# Minibinder swaps against a RelE/ParE family toxin

The target was a type II toxin-antitoxin system RelE/ParE family toxin from Thermomonosporaceae.

Target sequence: MPDHLVVARSLRLQIASMAPHYRTAIQLVIMSLLSDPIPPDAKPLGIEDLEHAHYTVTRDDVTVYYLVMGETVVINNAHPDS

Starting binder, the first reference: MRFLSKEIIEKLRENPDNLKEAFEEEASELLELFKKHPKTEENVDNALDELNEIIVIAFKSTDSPEIKEALAYAYWDIWDKIYEIAKQ

Computed backbone of the complex, before any changes:
Amino acid sequence: MPDHLVVARSLRLQIASMAPHYRTAIQLVIMSLLSDPIPPDAKPLGIEDLEHAHYTVTRDDVTVYYLVMGETVVINNAHPDS
Amino acid sequence: MRFLSKEIIEKLRENPDNLKEAFEEEASELLELFKKHPKTEENVDNALDELNEIIVIAFKSTDSPEIKEALAYAYWDIWDKIYEIAKQ
């Protein structure tokens, strides 16, 4: 199971500025990836980047984009669905 | 500067029966220590990073969706306080 989470400062600020229900939903998705980095609803991004697997998860009207690097989950983007 | 030792943060694992309250206690201690030091970019970053360390351990210490949601709200409450102080 992953034991490290990387979220860039600019993305943390973007998430924090969202409406409370969106930022809470995003946090819940992000933290759930530390328990299961590839849940059944994860959609792999079929891009030509073969070094690290990239995924999206959509839940509760938010989408989170991430990659898995061994024991680390790196959050690349997150936003409300609109 | 580091505000809470990793040993102190790891003690959260010892309080599974009152996890939300234990998280809030550790996060409040972090906030109080942060308040006592200069609000440099480094100190703000370290406070936020340590808050992330605390919630990672808290999240891994429960399987309850209700407790996880409560932890997420508590996390953002402390995050907001750190950020508001940093803007002053």

Every structure and binding outcome here came from calculation rather than experiment.

## E to K at position 7, Y to K at 73, Y to L at 75

Binder Y73 rested against target T24 and Y75 against target Q27, while E7 had no lasting contact. The mutant came out behind in the prediction and could not be placed reliably. Lost aromatic packing may have contributed, but no swap was isolated.

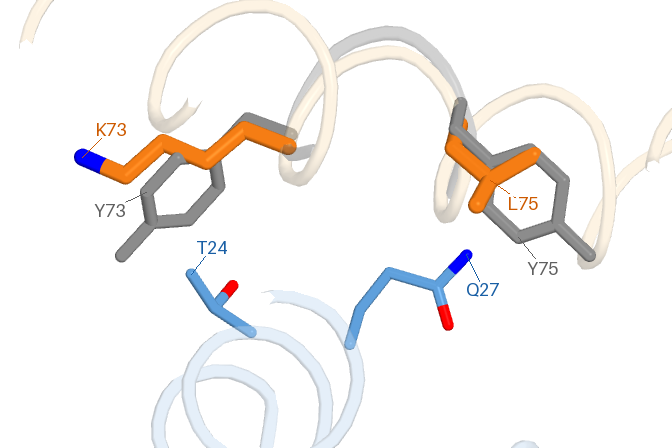
Y to L at 75 and Y to K at 73 near target T24 and Q27, with old side chains gray, new ones orange and target residues blue. In every panel, a dashed line is a polar contact in that particular model; only those that persist from model to model count as bonds in the text.

## E to V at position 69, D to L at 80

Binder E69 grazed target L28, and D80 formed a salt bridge with target R23. The calculation disfavored this pair, leaving the binding mode uncertain. Leucine cannot form that bridge, a plausible cost.

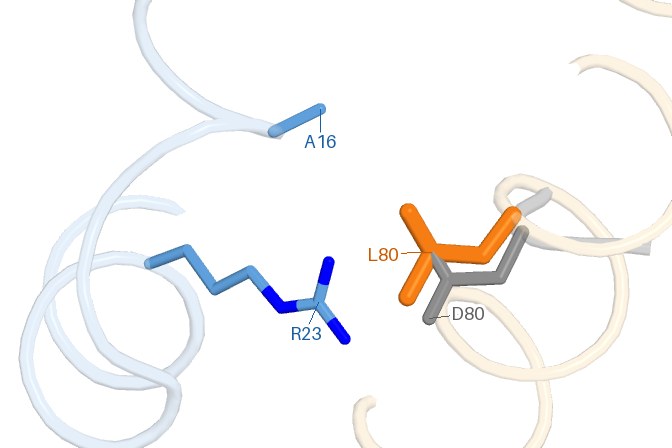
D to L at 80, overlaid on the reference pose, near target A16 and R23.

## K to L at position 68

Binder K68 brushed target L28 and S35. With leucine there, the mutant underperformed in silico and had no dependable placement. Such faint contacts did not explain the loss.

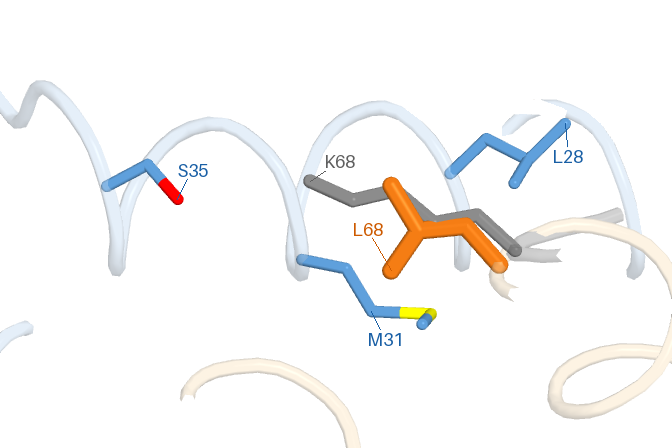
K to L at 68 near target L28, M31 and S35.

## Y to L at position 75, D to W at 80

Binder Y75 lay against target Q27, and D80 paired with target R23. These swaps were predicted to destabilize the complex, whose geometry became unclear. Tryptophan removed a charge and added bulk, though leucine could also have been responsible.

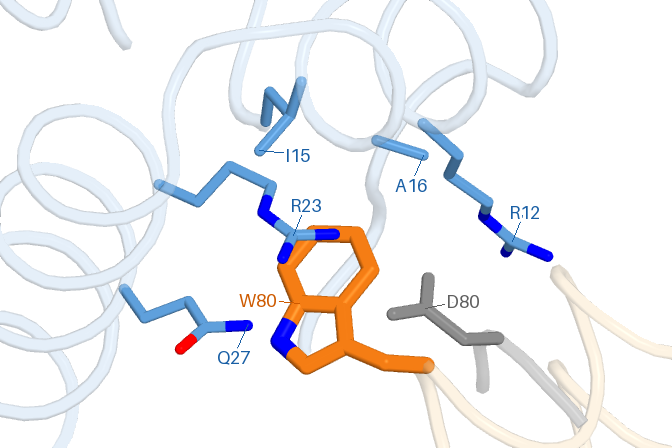
D to W at 80 near target R12, I15, A16, R23 and Q27.

## V to M at position 56, E to I at 69

Binder V56 nestled against target M31 and L34, while E69 skimmed target L28. The prediction put this mutant behind, so the starting design remained the reference. No trustworthy arrangement emerged; either methionine's length or the β-branched isoleucine might have fitted poorly.

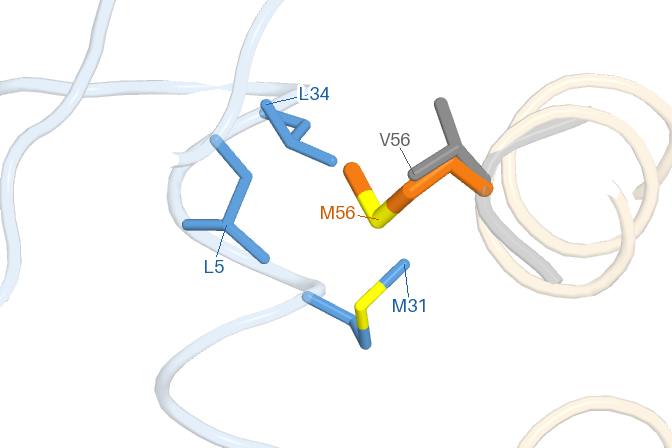
V to M at 56, overlaid on the reference pose, near target L5, M31 and L34.

## I to L at position 55, V to I at 56

In binder helix 3, I55 only grazed target Q27 and M31, and V56 met target M31 and L34. The mutant came out far ahead in the prediction and became the reference.

L55 now packed against Q27 and M31, I56 kept valine's partners, and binder E69 settled against target L28. Together, these modest shape changes probably filled the largely hydrophobic patch more snugly.

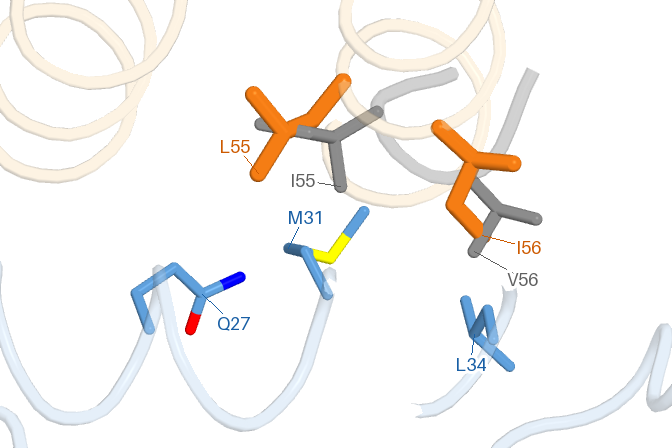
V to I at 56 and I to L at 55 near target Q27, M31 and L34.

## I to E at position 67, Y to E at 73, Y to M at 75

Binder I67 had no regular partner, while Y73 and Y75 contacted target T24 and Q27, respectively. The calculation showed little difference, and the reference stayed.

E67 remained unengaged, E73 only brushed T24, and M75 kept Q27. Binder W79 gained target R12, while A72 lost target L28. Neither tyrosine appeared essential, although gains and losses may have cancelled.

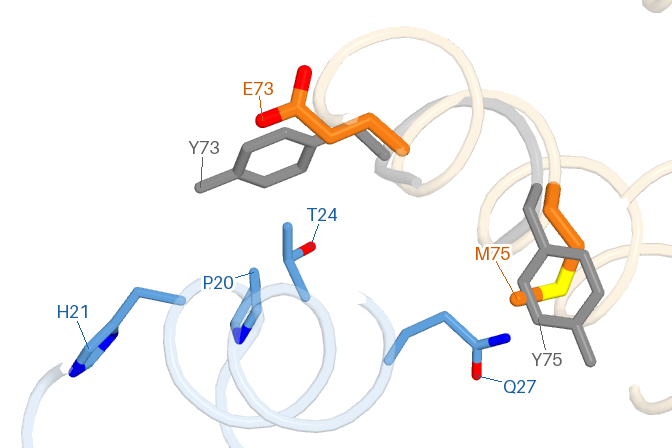
Y to E at 73 and Y to M at 75 near target P20, H21, T24 and Q27.

## D to V at position 49, D to Y at 80

Binder D49 and D80 formed salt bridges with target R12 and R23, respectively. This mutant was strongly disfavored by the calculation. Its placement was unreliable, probably because neither replacement could complement arginine's positive charge.

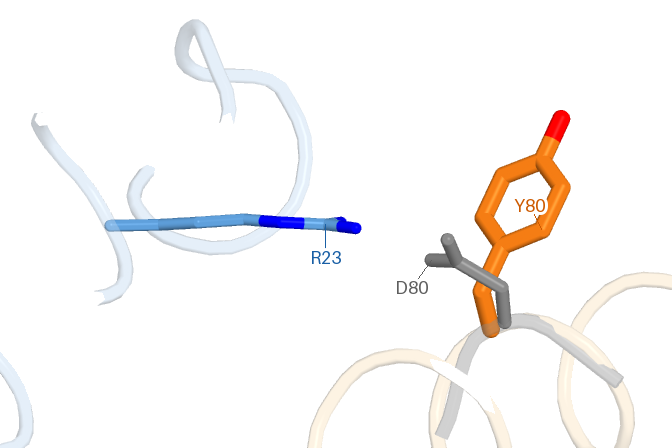
D to Y at 80, overlaid on the reference pose, near target R23.

## E to A at position 41, E to V at 69

Binder E41 lay along target R9 and paired with its charge, while E69 rested on target L28. In silico, the mutant underperformed badly. No convincing complex emerged; the missing salt bridge, valine's weak helix preference, or both could have mattered.

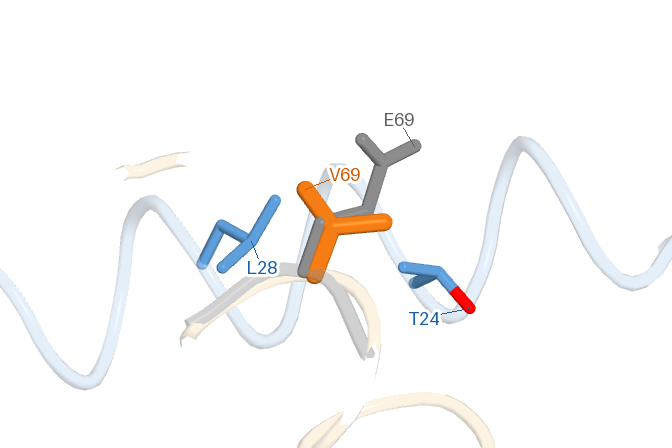
E to V at 69, overlaid on the reference pose, near target T24 and L28.

## A to V at position 72

A72, in binder helix 4, touched target Q27 and L28. Valine was predicted to stabilize the complex and was carried forward. It kept both contacts and added target T24, suggesting that its extra methyl groups filled spare room.

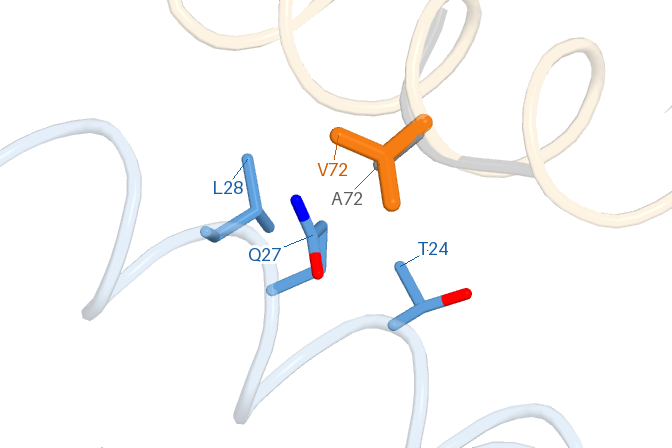
A to V at 72 near target T24, Q27 and L28.

## N to D at position 52, E to K at 69, Y to E at 73

Binder N52 lacked a consistent partner, E69 contacted target L28, and Y73 met target T24. The calculation favored this mutant, making it the reference.

D52 formed a salt bridge with target R12, K69 retained L28, and E73 only skimmed T24. The added charge pair was a likely contributor, but the swaps were not tested separately.

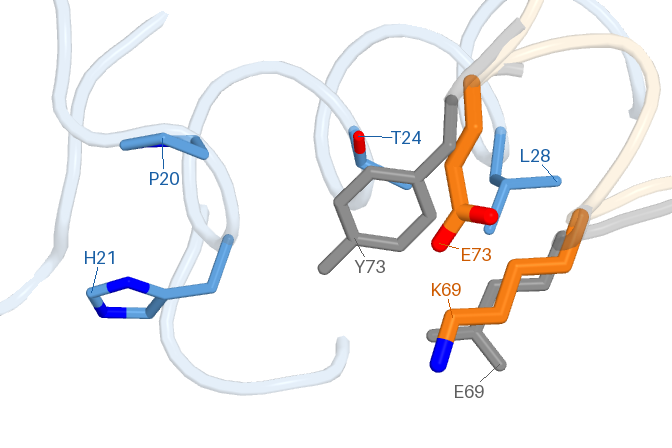
E to K at 69 and Y to E at 73 near target P20, H21, T24 and L28.

## V to H at position 72

Binder V72 sat among target T24, Q27 and L28. Histidine left the mutant far behind in the prediction, without a dependable binding mode. Its larger, polar ring probably did not fit a space that accepted alanine and preferred valine.

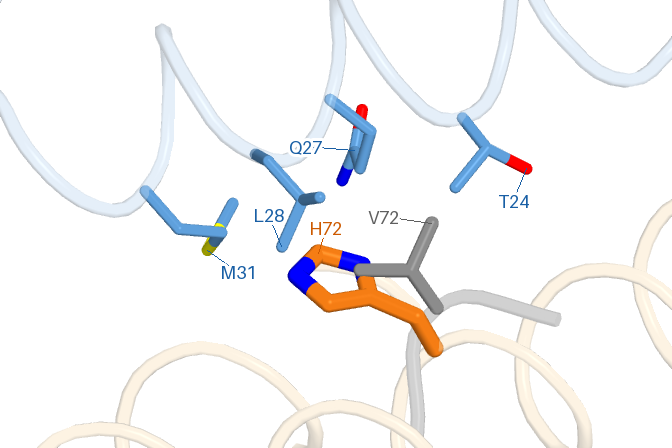
V to H at 72 near target T24, Q27, L28 and M31.

## N to H at position 15, N to D at 46, K to N at 87

Binder N15 (loop), N46 (helix 3) and K87 (helix 4) made no lasting target contacts. The mutant roughly tied in silico and was set aside. Its new residues stayed unengaged, and binder K60 lost a hydrogen bond to the backbone of target P2 at little apparent cost.

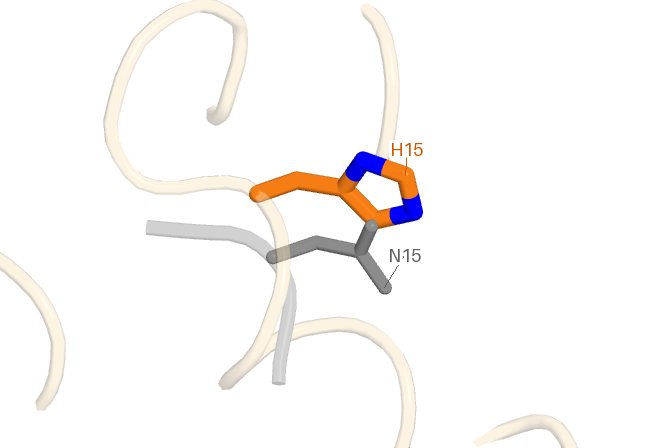
N to H at 15, with no target residue close enough to draw.

## I to E at position 67

I67, in binder helix 4, had no regular target partner. The prediction was essentially unchanged, and the reference stood. Glutamate found no partner either, which likely explained the indifference.

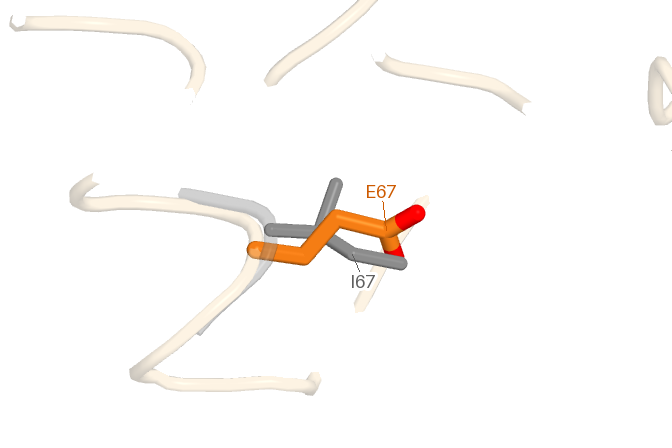
I to E at 67, with no target residue nearby.

## H to Y at position 37

H37 occupied a binder loop without persistent target contact. The calculation rated the mutant about level, so it was not kept. Tyrosine also made no steady contact, presumably lying too far away to matter.

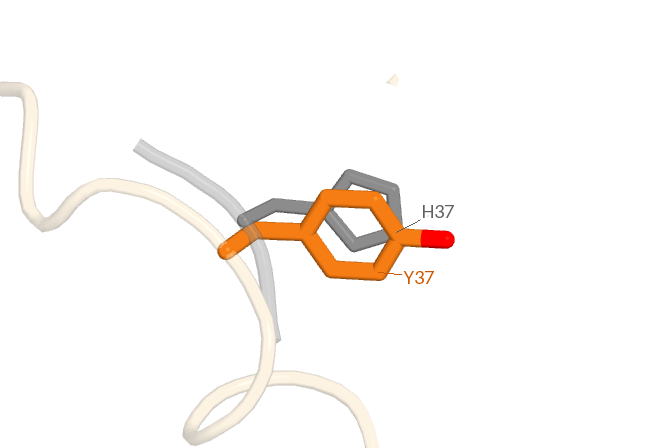
H to Y at 37, with no target residue within drawing range.

## Y to M at position 75, D to A at 77, W to V at 79

In binder helix 4, Y75 contacted target Q27, W79 covered target L13 and A16, and D77 had no steady partner. This mutant outperformed the reference in silico and replaced it.

M75 kept Q27, A77 stayed unengaged, and V79 only grazed A16. Binder E41, L48 and Y83 gained packing against target R9, R12 and A16, respectively, while binder K60 lost its hydrogen bond to target P2. Less bulk may have let the helices settle closer, and alanine may have steadied helix 4, but the contributions could not be separated.

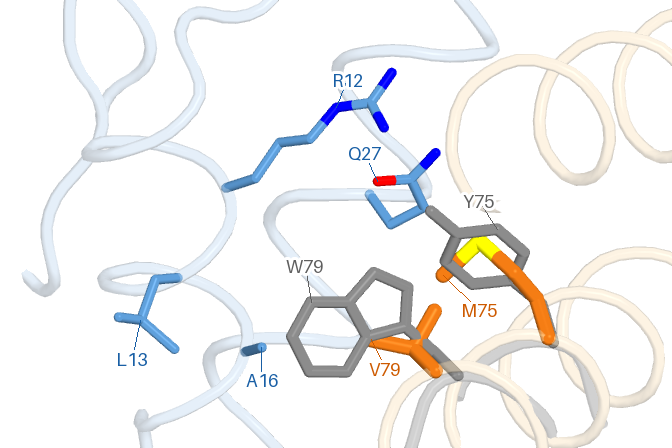
W to V at 79 and Y to M at 75 near target R12, L13, A16 and Q27.

## The retained swaps

This last reference was the best overall, far ahead of the start in the prediction and with a confidently modelled interface. Its new residues were D52, L55, I56, K69, V72, E73, M75, A77 and V79.

Final binder: MRFLSKEIIEKLRENPDNLKEAFEEEASELLELFKKHPKTEENVDNALDELDEILIIAFKSTDSPEIKKALVEAMWAIVDKIYEIAKQ

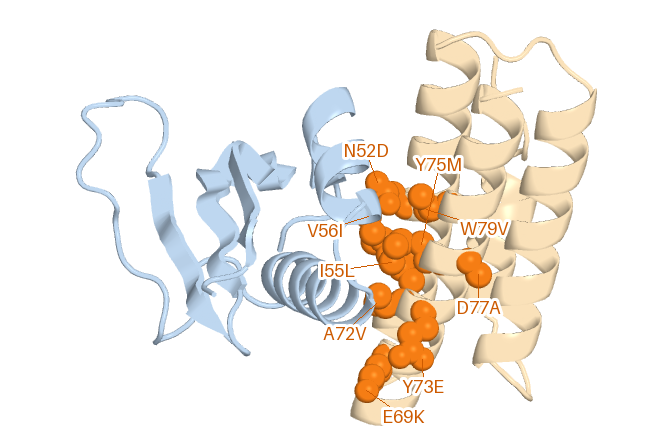
The final complex, with the target pale blue, the binder pale orange and side chains changed from the start as orange spheres.

## What the predictions favored

The favored binder met the target's arginines with acidic side chains: E41 and D45 for target R9, D49 and D52 for target R12, and D80 for target R23. Every mutant that removed one of these charges fell behind, though each also carried another swap.

Nonpolar packing complemented the charges. Binder L55, I56 and F59 surrounded target M31, and compact V72 fitted among target T24, Q27 and L28. The long side chains of binder K69 and M75 lay against target L28 and Q27. Two binder aromatics were never varied: Y83 covered target L13 and A16, while W76 contacted target I15, A16, R23 and Q27 and hydrogen-bonded to the R23 backbone.

Large rings appeared dispensable at binder positions 73, 75 and 79, and swaps confined to noncontacting positions changed little. The predictions argued directly against histidine at 72 and leucine at 68. On the weaker evidence of combined swaps, they also disfavored methionine at 56, valine or isoleucine at 69, lysine at 73 and leucine at 75.